Student: The target is 2-C-methyl-D-erythritol 4-phosphate cytidylyltransferase (IspD) from Wigglesworthia glossinidia brevipalpis.

Target sequence: MINHPEIIVIFPAAGIGKRMGYKYPKQYIKIKNKTILEHSISLFIDKIYVKKILIAINKKDYWFNKLSILKNKKINIVIGGKSRTESVISALKFVSKVDWVLVHDAVRPCLHKNDLNKLLKVINISPFGAILAAPIYDTVKKSYGNFISHTIKRNKLWRALTPQLFNLKILINCLKIITSKGEIITDESSALEKCGYKLNLVHGRSDNIKITYPEDLNFANFFINNIKE

Starting antibody Fv: VH: QVQLVQSGAEVKKPGSSVKVSCKASGGTFNDYAMHWVRQAPGQGLEWIGYIIPIFGTAEYNQKFKDKATITADESTNTAYMELSSLRSEDTAVYYCAREGYESEGYLFDYWGQGTLVTVSS VL: DIQMTQSPSTLSASVGDRVTITCSASSSISDMHWYQQKPGKAPKLLIYAASSLESGVPARFSGSGSGTEFTLTISSLQPDDFATYYCQQYNSYPYTFGQGTKVEVK

Backbone model:
């Protein structure tokens, strides 16, 4: 038994990557002989403070069992739901004896160690949590159908990244409230926002990309080299 | 090539204090826990406590809770152990040891060379 | 605290001998390690999790056991193996070590 602070990491990985054009989920596409999912997990698996890694997979996932990372005792699978929120809730049922959780996208393989460290240090200054985020460089437009409505001022706007760090008890309660009201959210931090909690914004690197389109694979291949170096 | 390099031997009088350092190189200091273990001359190994540098939290064997203070400095990748109110029975070699994780479990994968602390009356 | 008791305290052996060292825990444990230590040197991890061989450790070393009884075996003793061996429970704080077994030249 280890008495040091312990964190559980949740990977919602039950989604389908239709924009990539592959017949199988995009997290299983390989870059440098490892799947995107394996790259996304690899930064966390060796950390002394990571007690367990919970991966929420699709109920019809036939690819996960072929991964060598499954042999690592920290890796546990759960069956996810039809939404990101349902998948996170399913994983939270297996979380105990920790005060903090991280939620990280299964398709963000380019996270830098220094960004993770900055995020985790928020445990010392916040009872609620934080997210990694990066500034928006491009002009932001609001649409109405296929037309431009207007330009949104981008000062003080940020792209939300992952990992996102949460107080376990608060996250569970906020997700219960949001789901009981039938509200739709795009990330877990918005559940805490809607419940009135103030989350810290931690400046992260812009190369912490989410693999969404085929061209992102080339960027990820380049950025993964920089992490290894 | 992870290396743990400890400060040099110390000779101290009873009632004084000593601070032993353990500098880590070749790896990530914040990813691991740093433990302290002592070995009195001709005797076995005794666990003192540990620190997790990223969180700054230390835990102690109850036997040493009033004797040892463990700290870490992330900027220099160095862990410290201060021993207070030294007595002759505190004469020992003090080791730092890194706690890591391999797929089969937790383990002390790297050890410092040891620091002899001699307390003579 | 969990007490770890090694047997024997000292063992005289020749090169080529099969050497067996035992370690008994005062209560049931699920996690324990074996170390080798030479004079003036830090302990070196040999076996973790009772039976898992650390990287770079020769295959002549093996560990077995569960519950309260654990064994380190050297199948064919080599000159480099004359040293003191320690078991350690890694189950709960405070971590505790056996008193050591010195393996020396016969």
């Amino acid at each position: 038994m280890i008495n040091h602070p312990e964190i559980i990491v949740i990977f919602p990985a039950a989604g389908i990557g239709k924009r990539m054009g592959y017949k199988y989920p995009k997290q299983y596409i390989k870059i440098k002989n490892k799947t995107i999912l394996e790259h996304s997990i690899s930064l966390f698996i060796d950390k002394i403070y990571v007690k367990k890694i919970l991966i929420a997979i699709n109920k019809k996932d036939y690819w996960f069992n072929k991964l060598s990372i499954l042999k690592n005792k920290k890796i546990n699978i759960v069956i996810g739901g039809k939404s990101r929120t349902e998948s996170v809730i399913s994983a939270l049922k297996f979380v105990s004896k920790v005060d903090w959780v991280l939620v990280h996208d299964a398709v963000r393989p380019c996270l830098h160690k220094n960004d993770l460290n900055k995020l985790l240090k928020v445990i010392n200054i916040s009872p609620f949590g934080a997210i990694l985020a990066a500034p928006i460089y491009d002009t932001v437009k609001k649409s109405y159908g296929n037309f431009i409505s207007h330009t949104i001022k981008r000062n003080k706007l940020w792209r939300a990244l992952t990992p996102q760090l949460f107080n376990l008890k608060i996250l569970i309660n906020c997700l219960k409230i949001i789901t009981s009201k039938g509200e739709i959210i795009t990330d877990e931090s918005s559940a805490l926002e809607k419940c009135g909690y103030k989350l810290n914004l931690v400046h992260g690197r812009s190369d912490n990309i989410k693999i969404t389109y085929p061209e992102d694979l080339n960027f990820a291949n380049f950025f993964i080299n920089n992490i290894k170096e | 090539q992870v290396q743990l390099v400890q400060s040099g031997a110390e000779v101290k009088k009873p009632g004084s204090s000593v601070k032993v350092s353990c500098k880590a190189s070749g790896g990530t200091f914040n990813d691991y826990a740093m433990h302290w273990v002592r070995q009195a001359p001709g005797q076995g190994l005794e666990w003192i406590g540990y620190i997790i540098p990223i969180f700054g939290t230390a835990e102690y064997n109850q036997k040493f809770k009033d004797k040892a203070t463990i700290t870490a400095d992330e900027s220099t990748n160095t862990a410290y152990m201060e021993l207070s109110s030294l007595r002759s029975e505190d004469t020992a070699v003090y080791y730092c040891a890194r706690e890591g994780y391999e797929s089969e479990g937790y383990l002390f994968d790297y050890w410092g060379q040891g620091t002899l602390v001699t307390v003579s009356s | 605290d969990i007490q770890m008791t090694q047997s024997p305290s000292t063992l005289s052996a020749s090169v080529g001998d099969r050497v067996t060292i035992t370690c008994s825990a005062s209560s049931s444990i699920s996690d324990m390690h074996w170390y080798q230590q030479k004079p003036g040197k830090a302990p070196k991890l040999l076996i973790y999790a009772a039976s898992s061989l650390e990287s770079g450790v020769p295959a002549r070393f093996s560990g077995s056991g569960s519950g309260t009884e654990f064994t380190l075996t050297i199948s064919s003793l080599q000159p480099d193996d004359f040293a003191t061996y320690y078991c350690q429970q890694y189950n709960s704080y405070p971590y505790t070590f056996g008193q050591g077994t010195k393996v020396e030249v016969k």

Tutor: All structures and outcomes here are computed rather than measured, with binding predicted from how a model scores the interface.

Student: Numbering runs sequentially along each chain, with H: and L: marking the antibody's heavy and light chains and target residues unprefixed. H:Glu104 forms a salt bridge with Lys73. What does H:Glu104→Asp do?

Tutor: The predicted effect is negative. Aspartate keeps the bridge, while elsewhere contacts form with Asn3 and His4 and H:Thr28 loses its hydrogen bond to Lys113. Reaching the lysine with a shorter side chain may require an unfavorable adjustment.

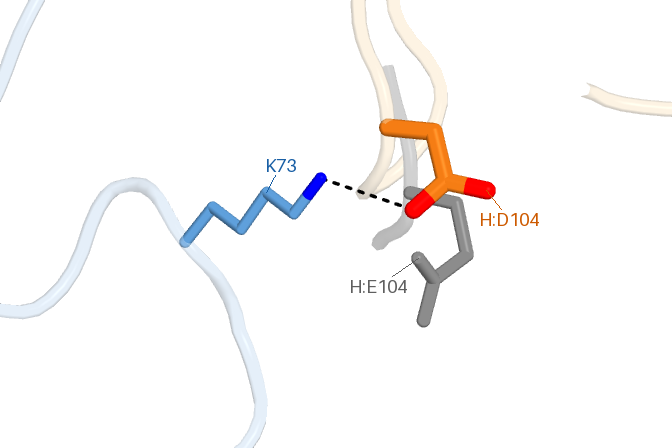
H:Glu104→Asp beside Lys73, with the old side chain gray, the new one orange and the target blue. Each close-up shows one of several predicted models, with close polar atoms joined by dashes; some don't hold up in repeat predictions, and the text doesn't count them.

Student: H:Glu99 rests against Ile48, and L:Asn91 shares a backbone hydrogen bond with Met1. What about H:Glu99→Val with L:Asn91→Glu?

Tutor: That mutant is far inferior by the score. The model cannot place it reliably on the target, so there are no contacts to interpret, and neither mutation can be singled out.

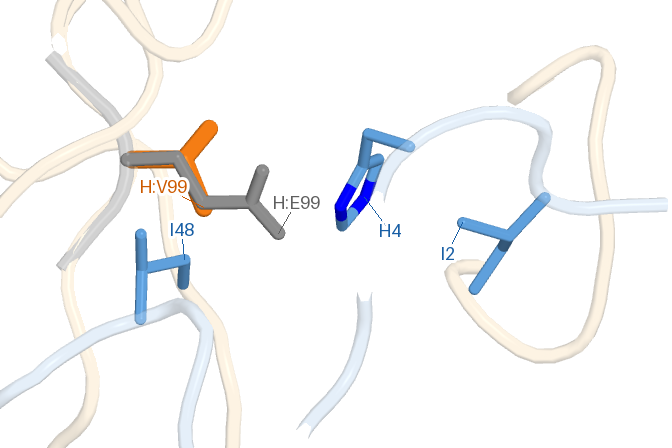
H:Glu99→Val, with target residues Ile2, His4 and Ile48.

Student: H:Ile54 touches Tyr49, Asn117, Leu120 and Lys121. Suppose H:Ile54→Leu comes with H:Glu99→Gln beside Ile48 and H:Glu104→Ser at the Lys73 bridge?

Tutor: The predicted effect is positive, making this the best design so far. The antibody shifts, and leucine keeps the same neighbors. Glutamine hydrogen-bonds to the Asp46 backbone, serine meets Lys73 through packing and a backbone hydrogen bond, and H:Tyr32 gains a bond to Asp46. Glutamine can donate a hydrogen bond where glutamate cannot, which may help, but the credit belongs to the group.

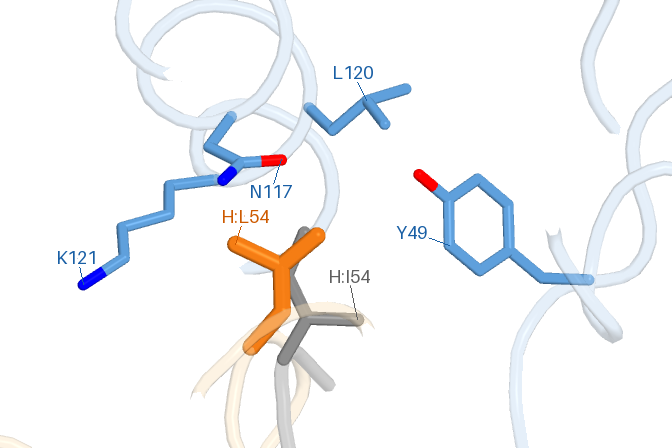
H:Ile54→Leu among Tyr49, Asn117, Leu120 and Lys121.

Student: On that design, H:Thr57 lies against His4. How does H:Thr57→Ile fare?

Tutor: It is slightly superior by the score and is carried forward. Isoleucine touches both Asn3 and His4, and a hydrogen bond to Asn3 from H:Glu59 replaces one from the H:Ala58 backbone. The larger nonpolar side chain probably covers the target's N-terminal segment a little better.

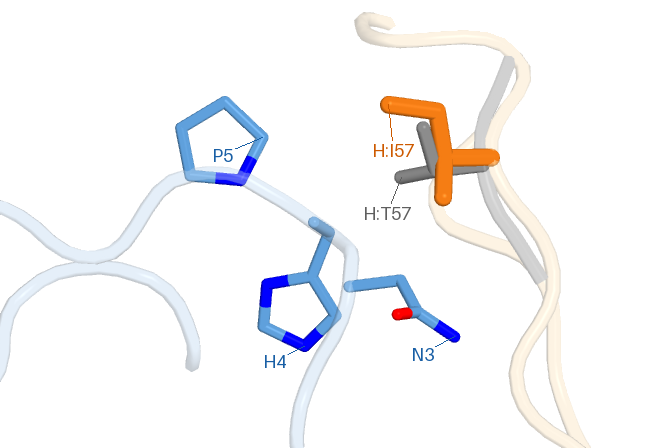
H:Thr57→Ile near Asn3, His4 and Pro5.

Student: H:Tyr32 leans on Asp46 and hydrogen-bonds to it. What happens with H:Tyr32→His?

Tutor: The predicted effect is strongly negative, so tyrosine stays. Histidine bonds to Glu229 instead, and other heavy-chain residues also engage that terminus, while H:Asp31 loses its packing against Lys47 and H:Tyr101 leaves Ile45. Tyrosine's longer reach to Asp46 may help seat the neighboring loops.

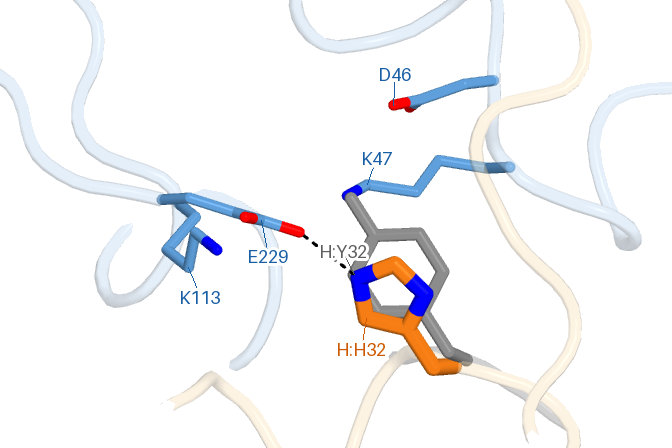
H:Tyr32→His with Asp46, Lys47, Lys113 and Glu229.

Student: Consider H:Asn30→Ser, H:Glu59→Gln, H:Glu102→Thr and H:Ser103→Gly. H:Asn30 grazes Asn117, and H:Glu59 lies along Ile2, Asn3 and His4, hydrogen-bonding to the latter two. The others have no lasting target contact.

Tutor: Together they are neutral by the score and are not kept. H:Gln59 bonds to the Met1 and Asn3 backbones but leaves His4. H:Gly103 gains a backbone bond to Lys73 as H:Ser104 loses one. H:Ser30 still grazes Asn117, and H:Thr102 stays free. The exchanges may simply cancel.

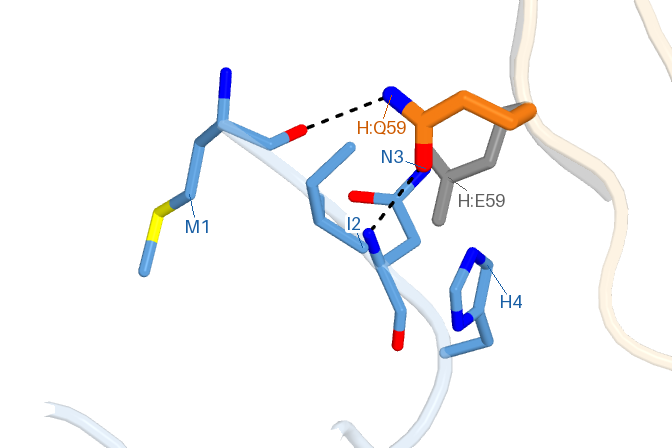
H:Glu59→Gln alongside Met1, Ile2, Asn3 and His4.

Student: What about H:Gly100→Ser, H:Glu102→Arg, H:Ser103→Gly, H:Gly105→Glu and L:Tyr90→His? None of the old residues touches the target steadily.

Tutor: The score hardly moves, and the set is dropped. H:Glu105 forms a salt bridge with Lys73 and H:Ser100 brushes Ile48, while the other three find no partner. Packing lost elsewhere, on Ile45, Asp46 and Tyr49, may offset the bridge.

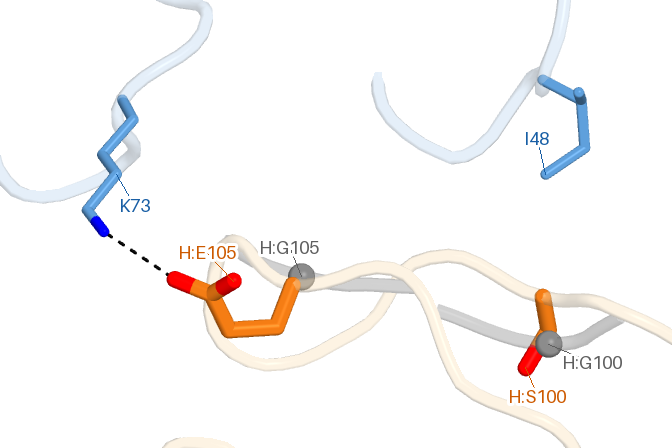
H:Gly105→Glu and H:Gly100→Ser, shown with Ile48 and Lys73.

Student: And H:Gly105→Thr alone, where glycine has no stable target contact?

Tutor: The predicted effect is neutral, so glycine remains. Threonine does not engage the target either, which probably explains the indifference, although H:Tyr101 picks up contact with Asn72.

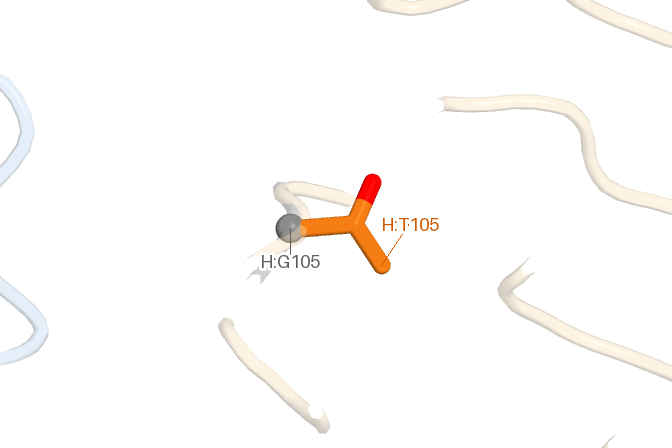
H:Gly105→Thr, with no target residue close enough to draw.

Student: What does H:Glu59→Gln do by itself, given glutamate's contacts with Ile2, Asn3 and His4?

Tutor: It scores about level with the best design so far and is not adopted. Glutamine again trades His4 for a bond to the Met1 backbone, keeping Ile2 and Asn3. That suggests this flexible-looking segment accepts different polar partners without needing a negative charge.

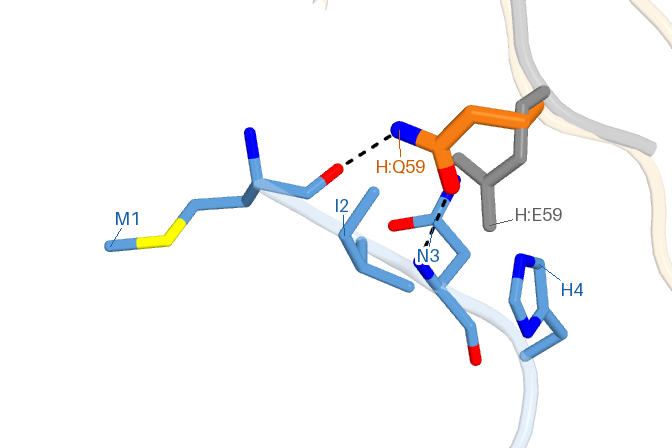
H:Glu59→Gln and the target's Met1 through His4.

Student: Suppose H:Asn30→Ser, H:Glu102→Arg and H:Gly105→Glu are combined. Among the old residues, only H:Asn30 reaches the target, lightly touching Asn117.

Tutor: This mutant is superior by the score and becomes the best design so far. H:Glu105 pairs with Lys73, H:Ser30 just reaches Asn117, and H:Arg102 has no steady partner. An acid suits this lysine-bearing loop, but the same bridge appeared in a neutral mutant, as did each of the other mutations. The contacts therefore explain the gain only partly.

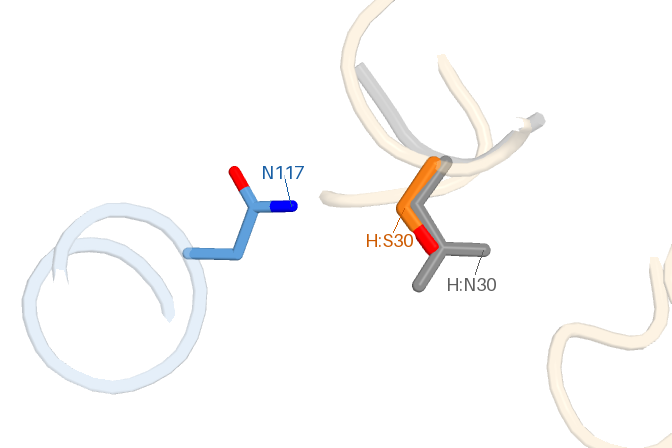
H:Asn30→Ser next to Asn117.

Student: From there, what about adding H:Gly100→Ser, H:Ser103→Gly and L:Tyr90→His? The tyrosine skims Ile48, and the other two lack regular contacts.

Tutor: There is no appreciable predicted effect, and they are left out. None of the new residues holds on to the target, so these positions seem to tolerate such changes.

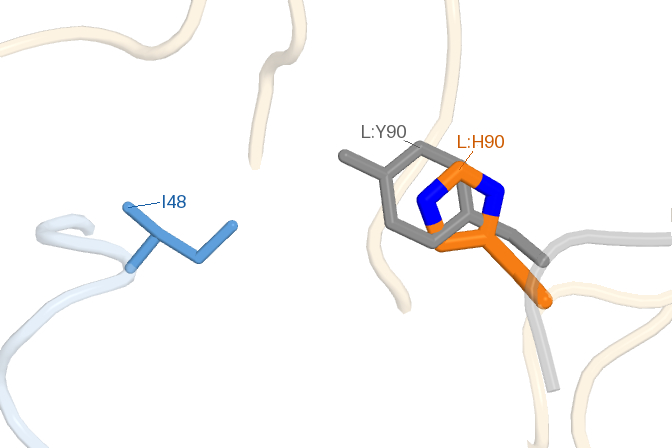
L:Tyr90→His, shown with Ile48.

Student: H:Leu54 sits among Tyr49, Asn117, Leu120 and Lys121, while H:Arg102 and H:Ser103 have no settled partners. How does H:Leu54→Ile fare with H:Arg102→Thr and H:Ser103→Gly?

Tutor: By the score, it is inferior. Isoleucine touches the same residues and the other two remain unengaged, so the contacts offer no explanation. Leucine's shape may fit better, but losing the arginine could also matter.

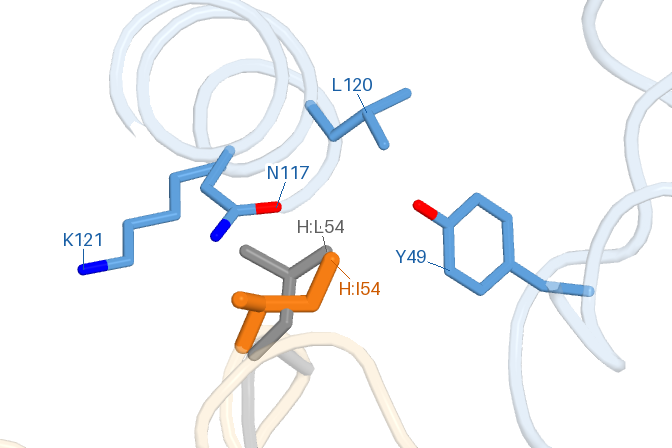
H:Leu54→Ile amid Tyr49, Asn117, Leu120 and Lys121.

Student: H:Thr28 touches and hydrogen-bonds to Lys113, and L:Tyr93 rests on Ile2. What follows from H:Thr28→Gln with L:Tyr93→Val?

Tutor: The result is a near tie, and neither is retained. Glutamine stays against Lys113 but bonds to Asn114, while the smaller valine scarcely reaches Ile2. Either the original contacts matter little or the changes compensate for each other.

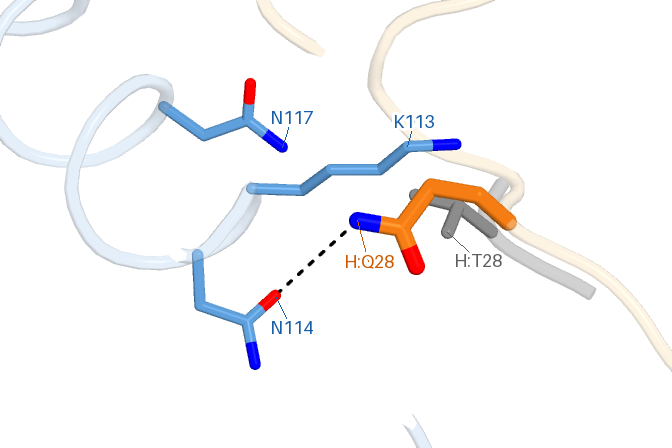
H:Thr28→Gln near Lys113, Asn114 and Asn117.

Student: H:Gln99 bonds to the Asp46 backbone. What if H:Gln99→Glu accompanies H:Arg102→Thr and H:Ser103→Gly at those two unengaged positions?

Tutor: Here the predicted effect is negative. Glutamate rests on Ile48 without the Asp46 bond, H:Phe55 loses Leu120, and the other two mutated residues still make no steady contact. This fits a preference for a neutral hydrogen-bond donor near acidic Asp46. However, the same two companion mutations were in the inferior H:Leu54→Ile mutant, so they could share the blame.

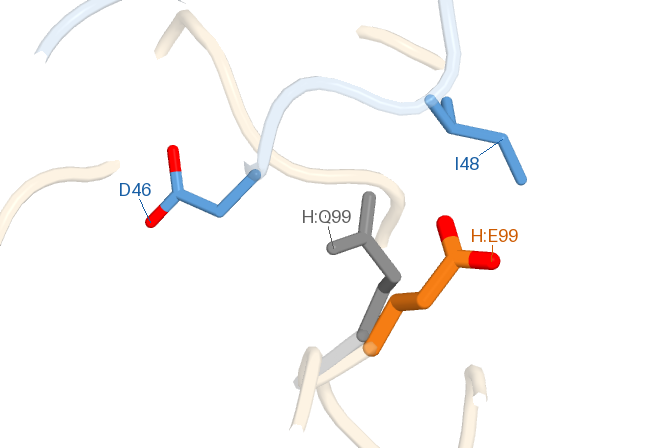
H:Gln99→Glu beside Asp46 and Ile48.

Student: What about H:Thr28→Asn alone, replacing the threonine that touches and bonds to Lys113?

Tutor: Its predicted effect is neutral, so threonine stays. Asparagine preserves both interactions and adds a bond to the Glu229 backbone, while L:Tyr93 loses Ile2. Several polar side chains seem to serve here.

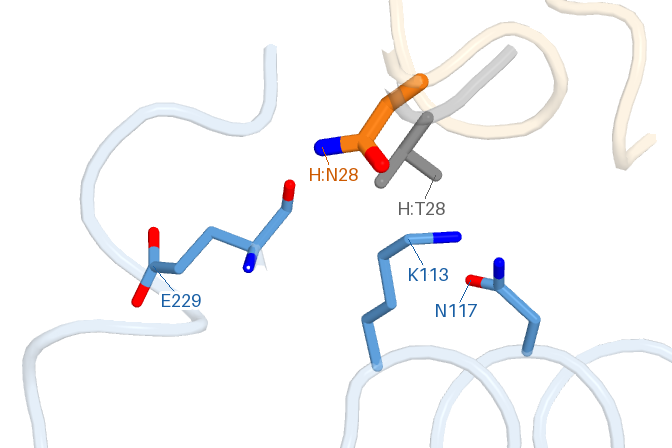
H:Thr28→Asn with Lys113, Asn117 and Glu229.

Student: Which design is best overall?

Tutor: It carries H:Asn30→Ser, H:Ile54→Leu, H:Thr57→Ile, H:Glu99→Gln, H:Glu102→Arg, H:Glu104→Ser and H:Gly105→Glu, with the light chain unchanged. It is far superior to the start by the score, and its interface is predicted with confidence.

Final design: VH: QVQLVQSGAEVKKPGSSVKVSCKASGGTFSDYAMHWVRQAPGQGLEWIGYIIPLFGIAEYNQKFKDKATITADESTNTAYMELSSLRSEDTAVYYCARQGYRSSEYLFDYWGQGTLVTVSS VL: DIQMTQSPSTLSASVGDRVTITCSASSSISDMHWYQQKPGKAPKLLIYAASSLESGVPARFSGSGSGTEFTLTISSLQPDDFATYYCQQYNSYPYTFGQGTKVEVK

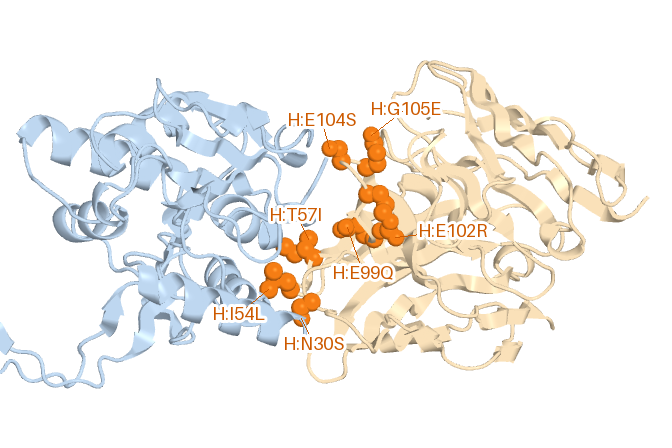
The whole final complex, with the target pale blue, the binder pale orange and side chains that differ from the start as orange spheres.

Student: So what does this target want from a binder?

Tutor: The predictions favor an interface carried mainly by the heavy chain. Nonpolar H:Leu54 and H:Phe55 cover Tyr49 and Leu120, while H:Ile57 and a polar partner such as H:Glu59 follow the target's N-terminal segment. Around Asp46, they favor neutral hydrogen-bond donors: H:Tyr32, which has the strongest single-mutation evidence, and probably H:Gln99. Acids meet the target's lysines, with H:Asp31 at Lys47, H:Glu74 at Lys121 and H:Glu105 at Lys73, next to a small polar H:Ser104. Several of these roles rest only on modelled contacts or grouped mutations.

The predictions argue against histidine at H:32, aspartate at H:104, and valine at H:99 combined with glutamate at L:91. They also disfavor returning to H:Ile54 or H:Glu99 alongside H:Thr102 and H:Gly103. A new hydrogen bond or salt bridge often leaves predicted binding unchanged, so weigh each against what the rest of the interface gives up.